The binder covered a patch of helices and loops, part greasy and part polar, on a lysozyme inhibitor LprI-like N-terminal domain-containing protein from Pseudomonadota.

Target sequence: MAMKLIFGLMFFTCSLCYAESSLLDVCSPEVVDSQGVYECSKKKSKEADLELNNAYRELNDKVSVDYKADPLLGDELKSHIKKSQRAWIVLRDENCAIESFVTPSGTQAFETSMNYCIARESILRVRYLRGLKF

Starting 86-residue minibinder: SEEVLKELRRLRERMKKAKTDEEVAEVIDDLRALLEEEKEKAGSEDAKLRYKIYIQFIEEVKRLPELEKKIDLMLEFFTRLIAATQ

Binder helix 3 lay across the target from Val32 and Val37 to the stretch between Val102 and Tyr116, while helix 4 met target Phe101 and Val102. All structures and outcomes here were computed from models of the interface, not measured. Each round edited the template, meaning the best design up to that point.

## Round 1

The edit p.Ile58Val shortened a helix 3 residue that had no persistent contact with the target. The design ranked far better and became the template.

Val58 stayed off the interface too, but binder Tyr54, Gln56 and Glu76 gained contacts with target Thr103, Thr112 and Pro104, respectively. Removing a methyl group may have let the binder's helices settle differently.

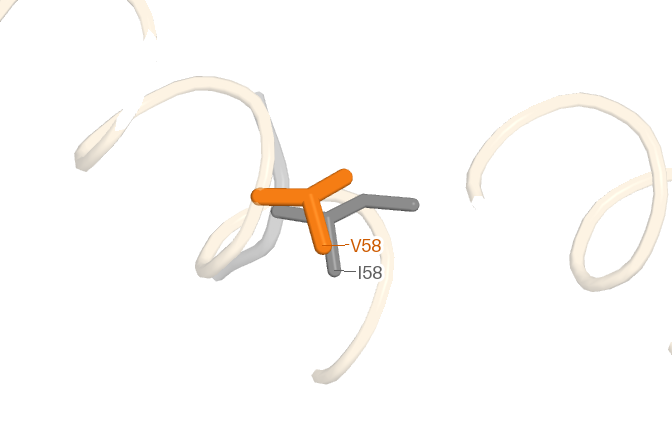
Close-up of p.Ile58Val, with no target residue near enough to draw; in the close-ups, old side chains are gray, new ones orange and target residues blue. Here and below, any dashes link polar atoms that lie close in one sampled model; the description keeps to bonds found in a majority of the models.

## Round 2

In helix 3, p.Lys52Thr replaced a lysine resting against target Val37. Predicted affinity increased, and the edit was carried forward.

Thr52 touched both target Asp33 and Val37. Binder Ile55 reached target Ser34, and Gln56 reached Val37 while losing its packing against Thr112. The shorter side chain probably let this edge of the site come closer.

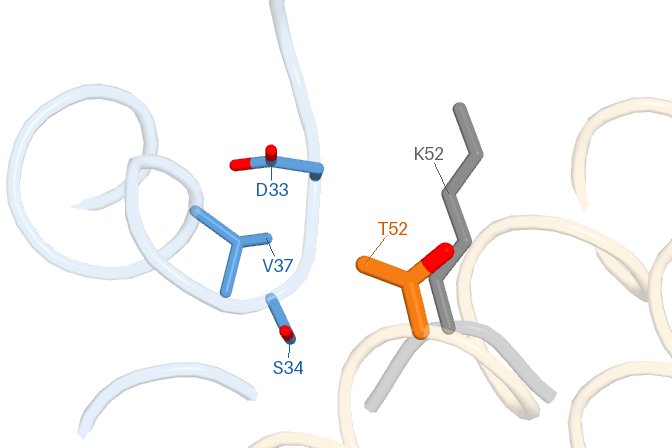
The p.Lys52Thr edit with target Asp33, Ser34 and Val37.

## Round 3

Binder Ile55, which leaned on target Ser34, was changed by p.Ile55Phe. The calculation strongly disfavored it.

Phe55 only grazed Ser34, and binder Thr52, Gln56 and Glu59 lost contacts with target Asp33, Val37 and Ser34. The rigid ring may have held this edge apart.

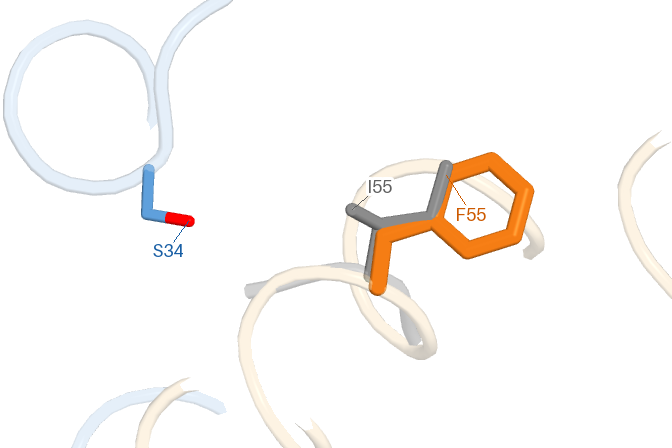
The p.Ile55Phe edit with target Ser34.

## Round 4

The edit p.Glu59Gln neutralized a helix 3 glutamate that hydrogen-bonded to target Ser34. The result was a much poorer predicted binder.

Gln59 kept that bond, yet binder Thr52, Ile55 and Gln56 lost contacts along the same edge. The negative charge may have mattered more than the bond, though the contacts did not show why.

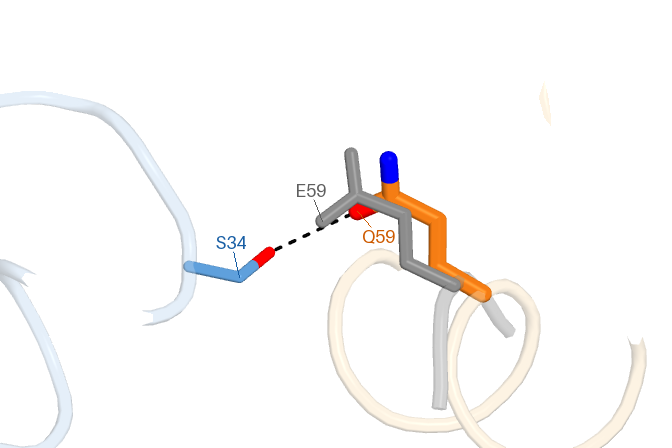
The p.Glu59Gln edit with target Ser34.

## Round 5

This round paired p.Gln56Ser with p.Glu59Leu. Binder Gln56 had touched target Ser34, Val37 and Ala109 and hydrogen-bonded to Gln108 and Thr112, while Glu59 had bonded to Ser34. The pair ranked worse.

Ser56 reached only Ser34, and Leu59 made no lasting contact. Serine was probably too short to span the site and leucine's side chain cannot hydrogen-bond, so either could have contributed.

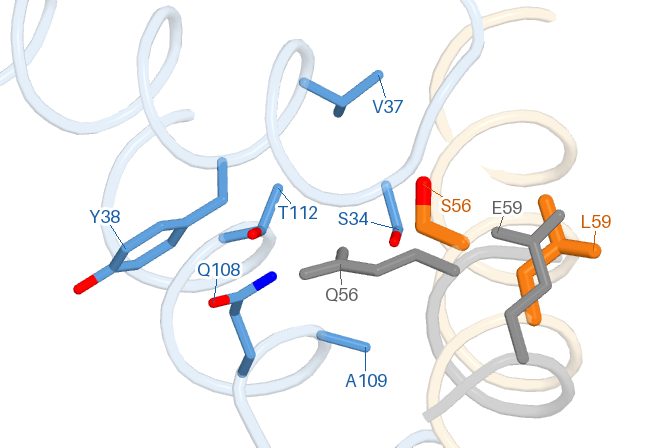
The p.Gln56Ser and p.Glu59Leu edits with target Ser34, Val37, Gln108 and Thr112.

## Round 6

Next came p.Tyr54Ile and p.Ile55Val, at binder residues touching target Val102 and Thr103, and Ser34, respectively. Predicted affinity fell sharply.

The binder could not be placed reliably, leaving no contacts to interpret. Both side chains shrank, which may have removed support from both sides of helix 3.

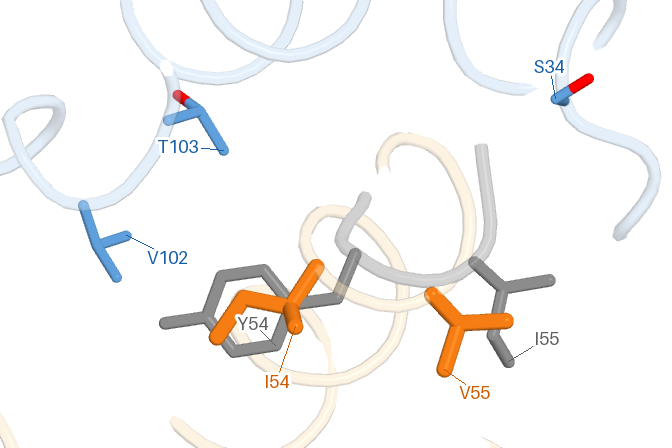
The p.Tyr54Ile and p.Ile55Val edits with target Ser34, Val102 and Thr103.

## Round 7

The edits p.Thr52Leu and p.Ile55Tyr enlarged the binder residues facing target Asp33, Val37 and Ser34. Together they were predicted to destabilize the complex greatly.

Leu52 merely brushed target Val32 and Val37, and Tyr55 found no stable partner. Binder Glu59 also lost its bond to Ser34. This echoed the aromatic at 55 in round 3, although the leucine may have shared the blame.

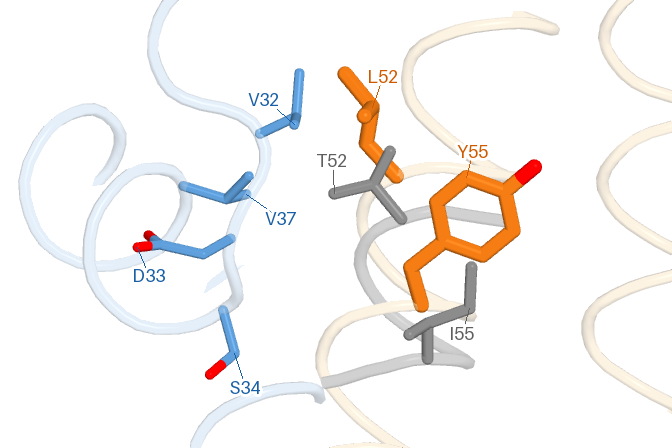
The p.Thr52Leu and p.Ile55Tyr edits with target Val32, Asp33, Ser34 and Val37.

## Round 8

With p.Glu59Lys, the binder's hydrogen-bond partner for target Ser34 had its charge reversed. The design ranked worse.

Lys59 skimmed target Ser34 and Gln35, and binder Ile55 slipped off Ser34. This fitted a preference for an acid at 59, but neutral glutamine had fared worse still, so charge alone was not the explanation.

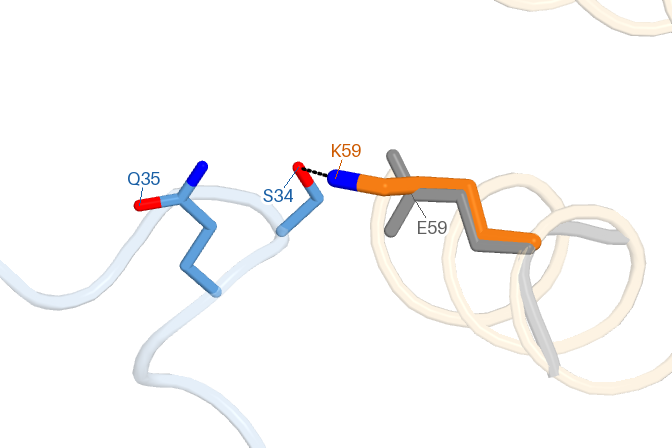
The p.Glu59Lys edit with target Ser34 and Gln35.

## Round 9

Here p.Thr52Phe and p.Gln56Leu replaced the binder's contact with target Asp33 and Val37 and its polar link to Gln108 and Thr112. The calculation disfavored the combination.

The binder shifted position, with Phe52 against target Leu24 and Val37, and Leu56 against Ser34 and Val37. The new hydrophobic contacts apparently did not make up for the lost hydrogen bonds.

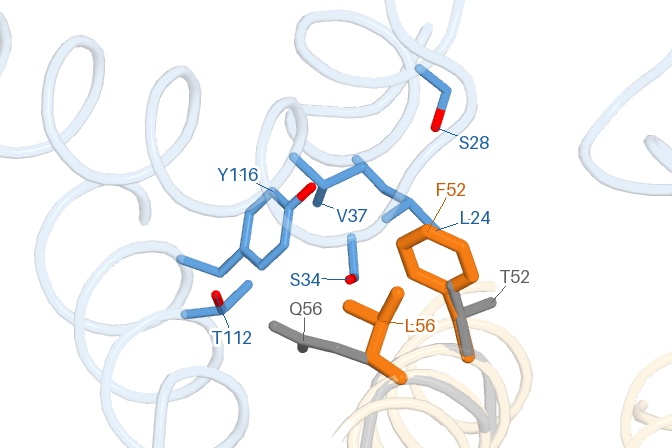
The p.Thr52Phe and p.Gln56Leu edits with target Leu24, Ser34, Val37 and Thr112, the old binder superimposed on the new pose.

## Round 10

The edits were p.Ile53Tyr and p.Ile55His. Binder Ile53 had nestled against target Ala109, Thr112 and Ser113, and Ile55 against Ser34. The design ranked far worse.

No dependable binding arrangement emerged. Tyrosine may have been too large to sit against the target helix, but a ring at 55 had already been costly alone.

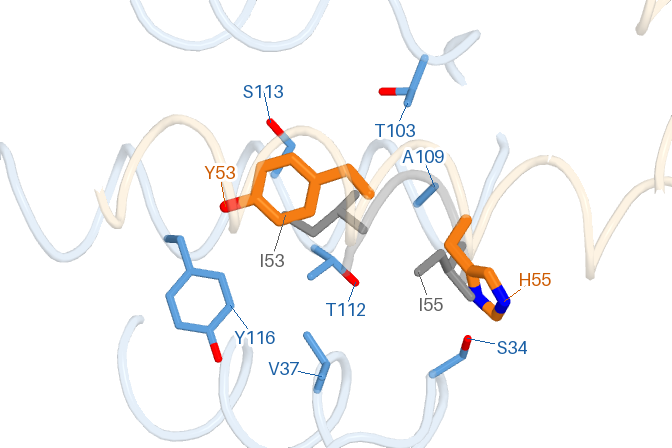
The p.Ile53Tyr and p.Ile55His edits with target Ser34, Ala109, Thr112 and Ser113.

## Round 11

On its own, p.Tyr54Thr removed the binder ring lying against target Val102 and Thr103. Predicted affinity decreased steeply.

Thr54 no longer held on to the target. Binder Phe77 lost target Val102, and Arg80 lost Phe101 while picking up Pro104. The tyrosine probably both reached this loop and helped seat helix 4 against it.

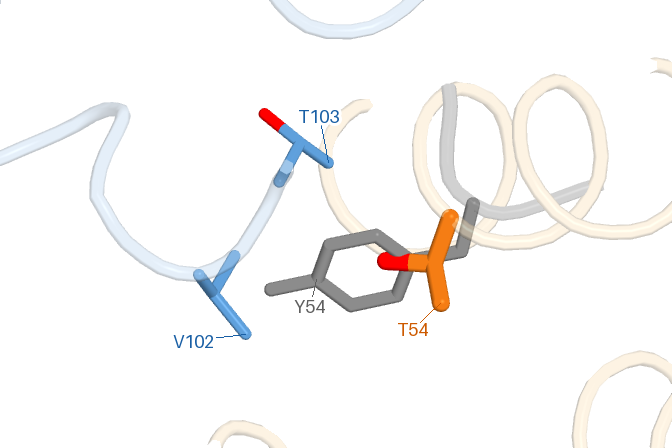
The p.Tyr54Thr edit with target Val102 and Thr103.

## Round 12

The edit p.Lys39Ile altered a helix 2 residue with no regular target contact. It gave a far poorer predicted binder.

Ile39 made none either, yet binder Thr52, Ile55 and Gln56 lost contacts with target Asp33, Ser34 and Val37. The effect seemed indirect, and the contacts did not reveal its cause.

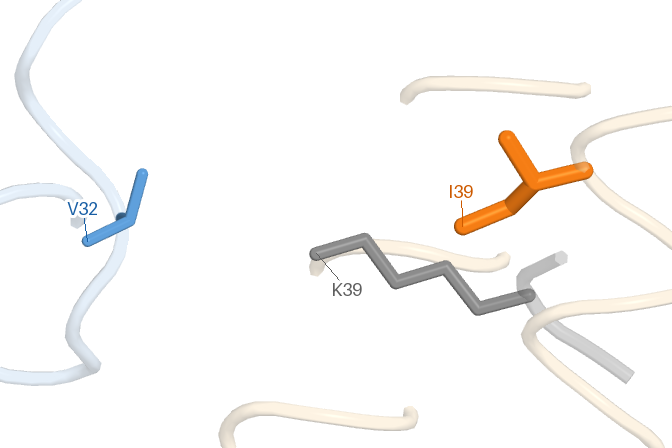
The p.Lys39Ile edit with target Val32.

## Round 13

This round combined p.Glu59Asp and p.Arg80Lys. Binder Glu59 had bonded to target Ser34, while Arg80, in helix 4, had touched Phe101 and Val102 and bonded to the Phe101 backbone. The calculation favored the pair, which became the template.

Lys80 kept the arginine's contacts, whereas Asp59 only grazed Ser34. Binder Phe77 gained target Pro104, and Gln56 regained packing against Thr112 but lost a bond to Gln108, retaining one to its backbone. Shorter side chains of the same charge may have fitted more snugly, but neither edit was tested alone.

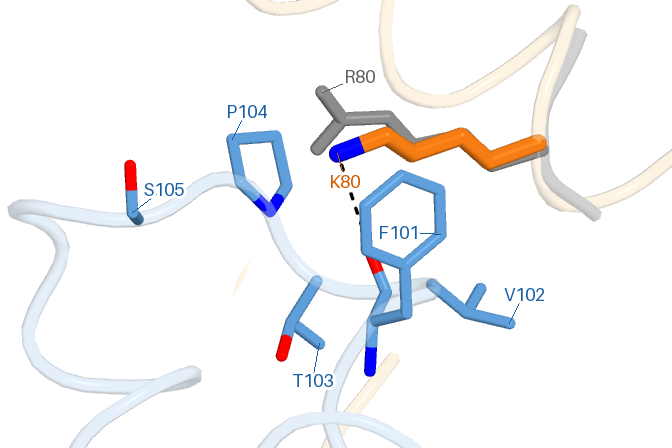
The p.Arg80Lys edit with target Phe101, Val102 and Pro104.

## Round 14

The edits p.Gln56Asp and p.Glu76Thr changed the binder glutamine spanning target Ser34 to Thr112 and a helix 4 glutamate touching Pro104. The complex was predicted to be strongly destabilized.

Asp56 kept Ser34 and Val37 and bonded to Gln108, but lost Ala109 and Thr112. Thr76 scarcely reached Pro104. Lost reach at either position, or the new charge at 56, could have been responsible.

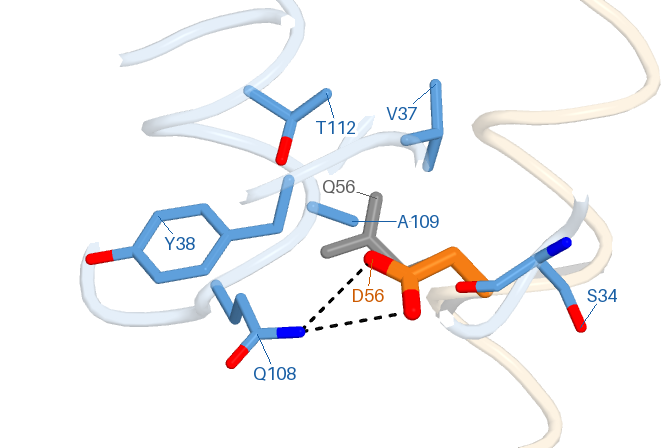
The p.Gln56Asp edit with target Ser34, Val37, Gln108, Ala109 and Thr112.

## Round 15

This time p.Gln56Ser came with p.Phe77Gly, trimming the same bridging glutamine and a binder ring set against target Val102 and Pro104. Predicted affinity decreased.

Ser56 again touched only target Ser34, and Gly77 hardly met Pro104. Binder Leu73 and Leu81 also lost their loop contacts. New hydrogen bonds, from binder Arg32 to target Ser34 and from Tyr54 to the Val102 backbone, may have softened the loss.

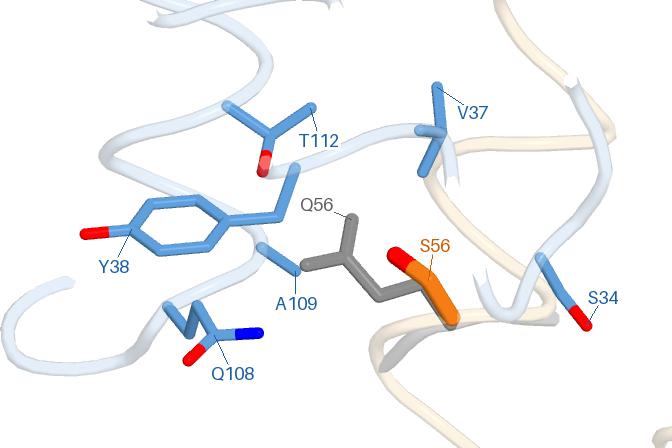
The p.Gln56Ser edit with target Ser34, Val37, Gln108, Ala109 and Thr112.

## Round 16

In helix 4, p.Lys80His and p.Leu81His replaced the lysine against target Phe101 and Val102 and the leucine against Val102. The design ranked much worse.

Both histidines kept those contacts, and His81 added a bond to the Val102 backbone. However, binder Tyr54, Gln56 and Leu73 lost packing against target Thr103, Thr112 and Pro104. The polar rings may have disturbed the wider fit.

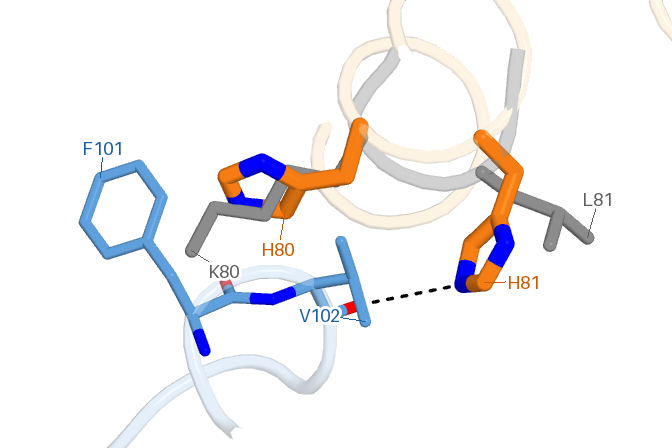
The p.Lys80His and p.Leu81His edits with target Phe101 and Val102, the old binder superimposed on the new pose.

## Round 17

The edits p.Ile53Ser and p.Glu60Leu changed the binder's contact with target Ala109, Thr112 and Ser113, and a glutamate bonded to the backbone of Gln108 and Ala109. They were heavily disfavored by the calculation.

The binder's placement became uncertain. Serine offers little hydrophobic surface, and leucine cannot stand in for a carboxylate that probably capped the start of the target helix. Their effects could not be separated.

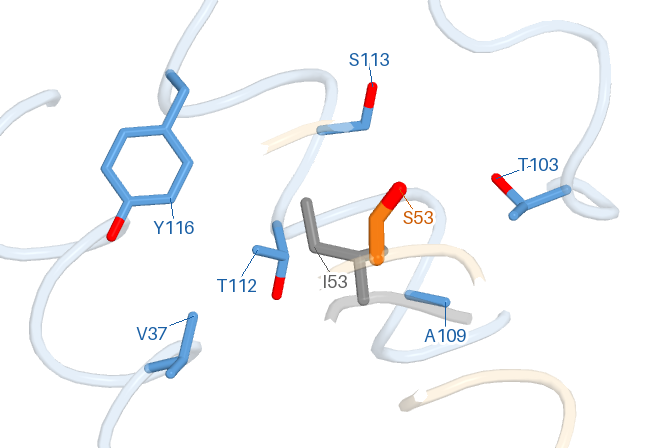
The p.Ile53Ser edit with target Ala109, Thr112 and Ser113.

## The final design and the target's preferences

The best design came from round 13 and carried p.Lys52Thr, p.Ile58Val, p.Glu59Asp and p.Arg80Lys. It ranked far better than the start, with a confidently predicted interface.

Final sequence: SEEVLKELRRLRERMKKAKTDEEVAEVIDDLRALLEEEKEKAGSEDAKLRYTIYIQFVDEVKRLPELEKKIDLMLEFFTKLIAATQ

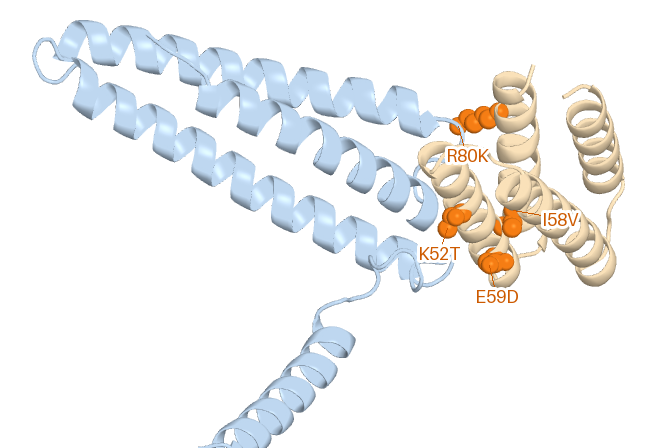
The final complex, with the target pale blue, the binder pale orange and the side chains that differ from the start as orange spheres.

Along the target helix from Gln108 to Tyr116, the predictions favored designs that kept aliphatic Ile53 and the hydrogen-bonding Gln56 and Glu60, although these binder positions were only changed in paired edits. Binder Leu49 and Phe57 also contributed contacts but were never varied.

At the target's Phe101 to Pro104 loop, they favored a large ring at binder position 54, hydrophobic support from Leu73, Phe77 and Leu81, and a long basic residue at 80 reaching the backbone. Near target Asp33, Ser34 and Val37, they favored compact threonine at 52, isoleucine at 55 and an acid at 59.

The changes to avoid, as modelled, were rings at 55, a small residue at 54, loss of the acid at 59, and paired edits that shortened Gln56 or put histidines at 80 and 81. Positions off the interface mattered too, with valine preferred at 58 and lysine over isoleucine at 39.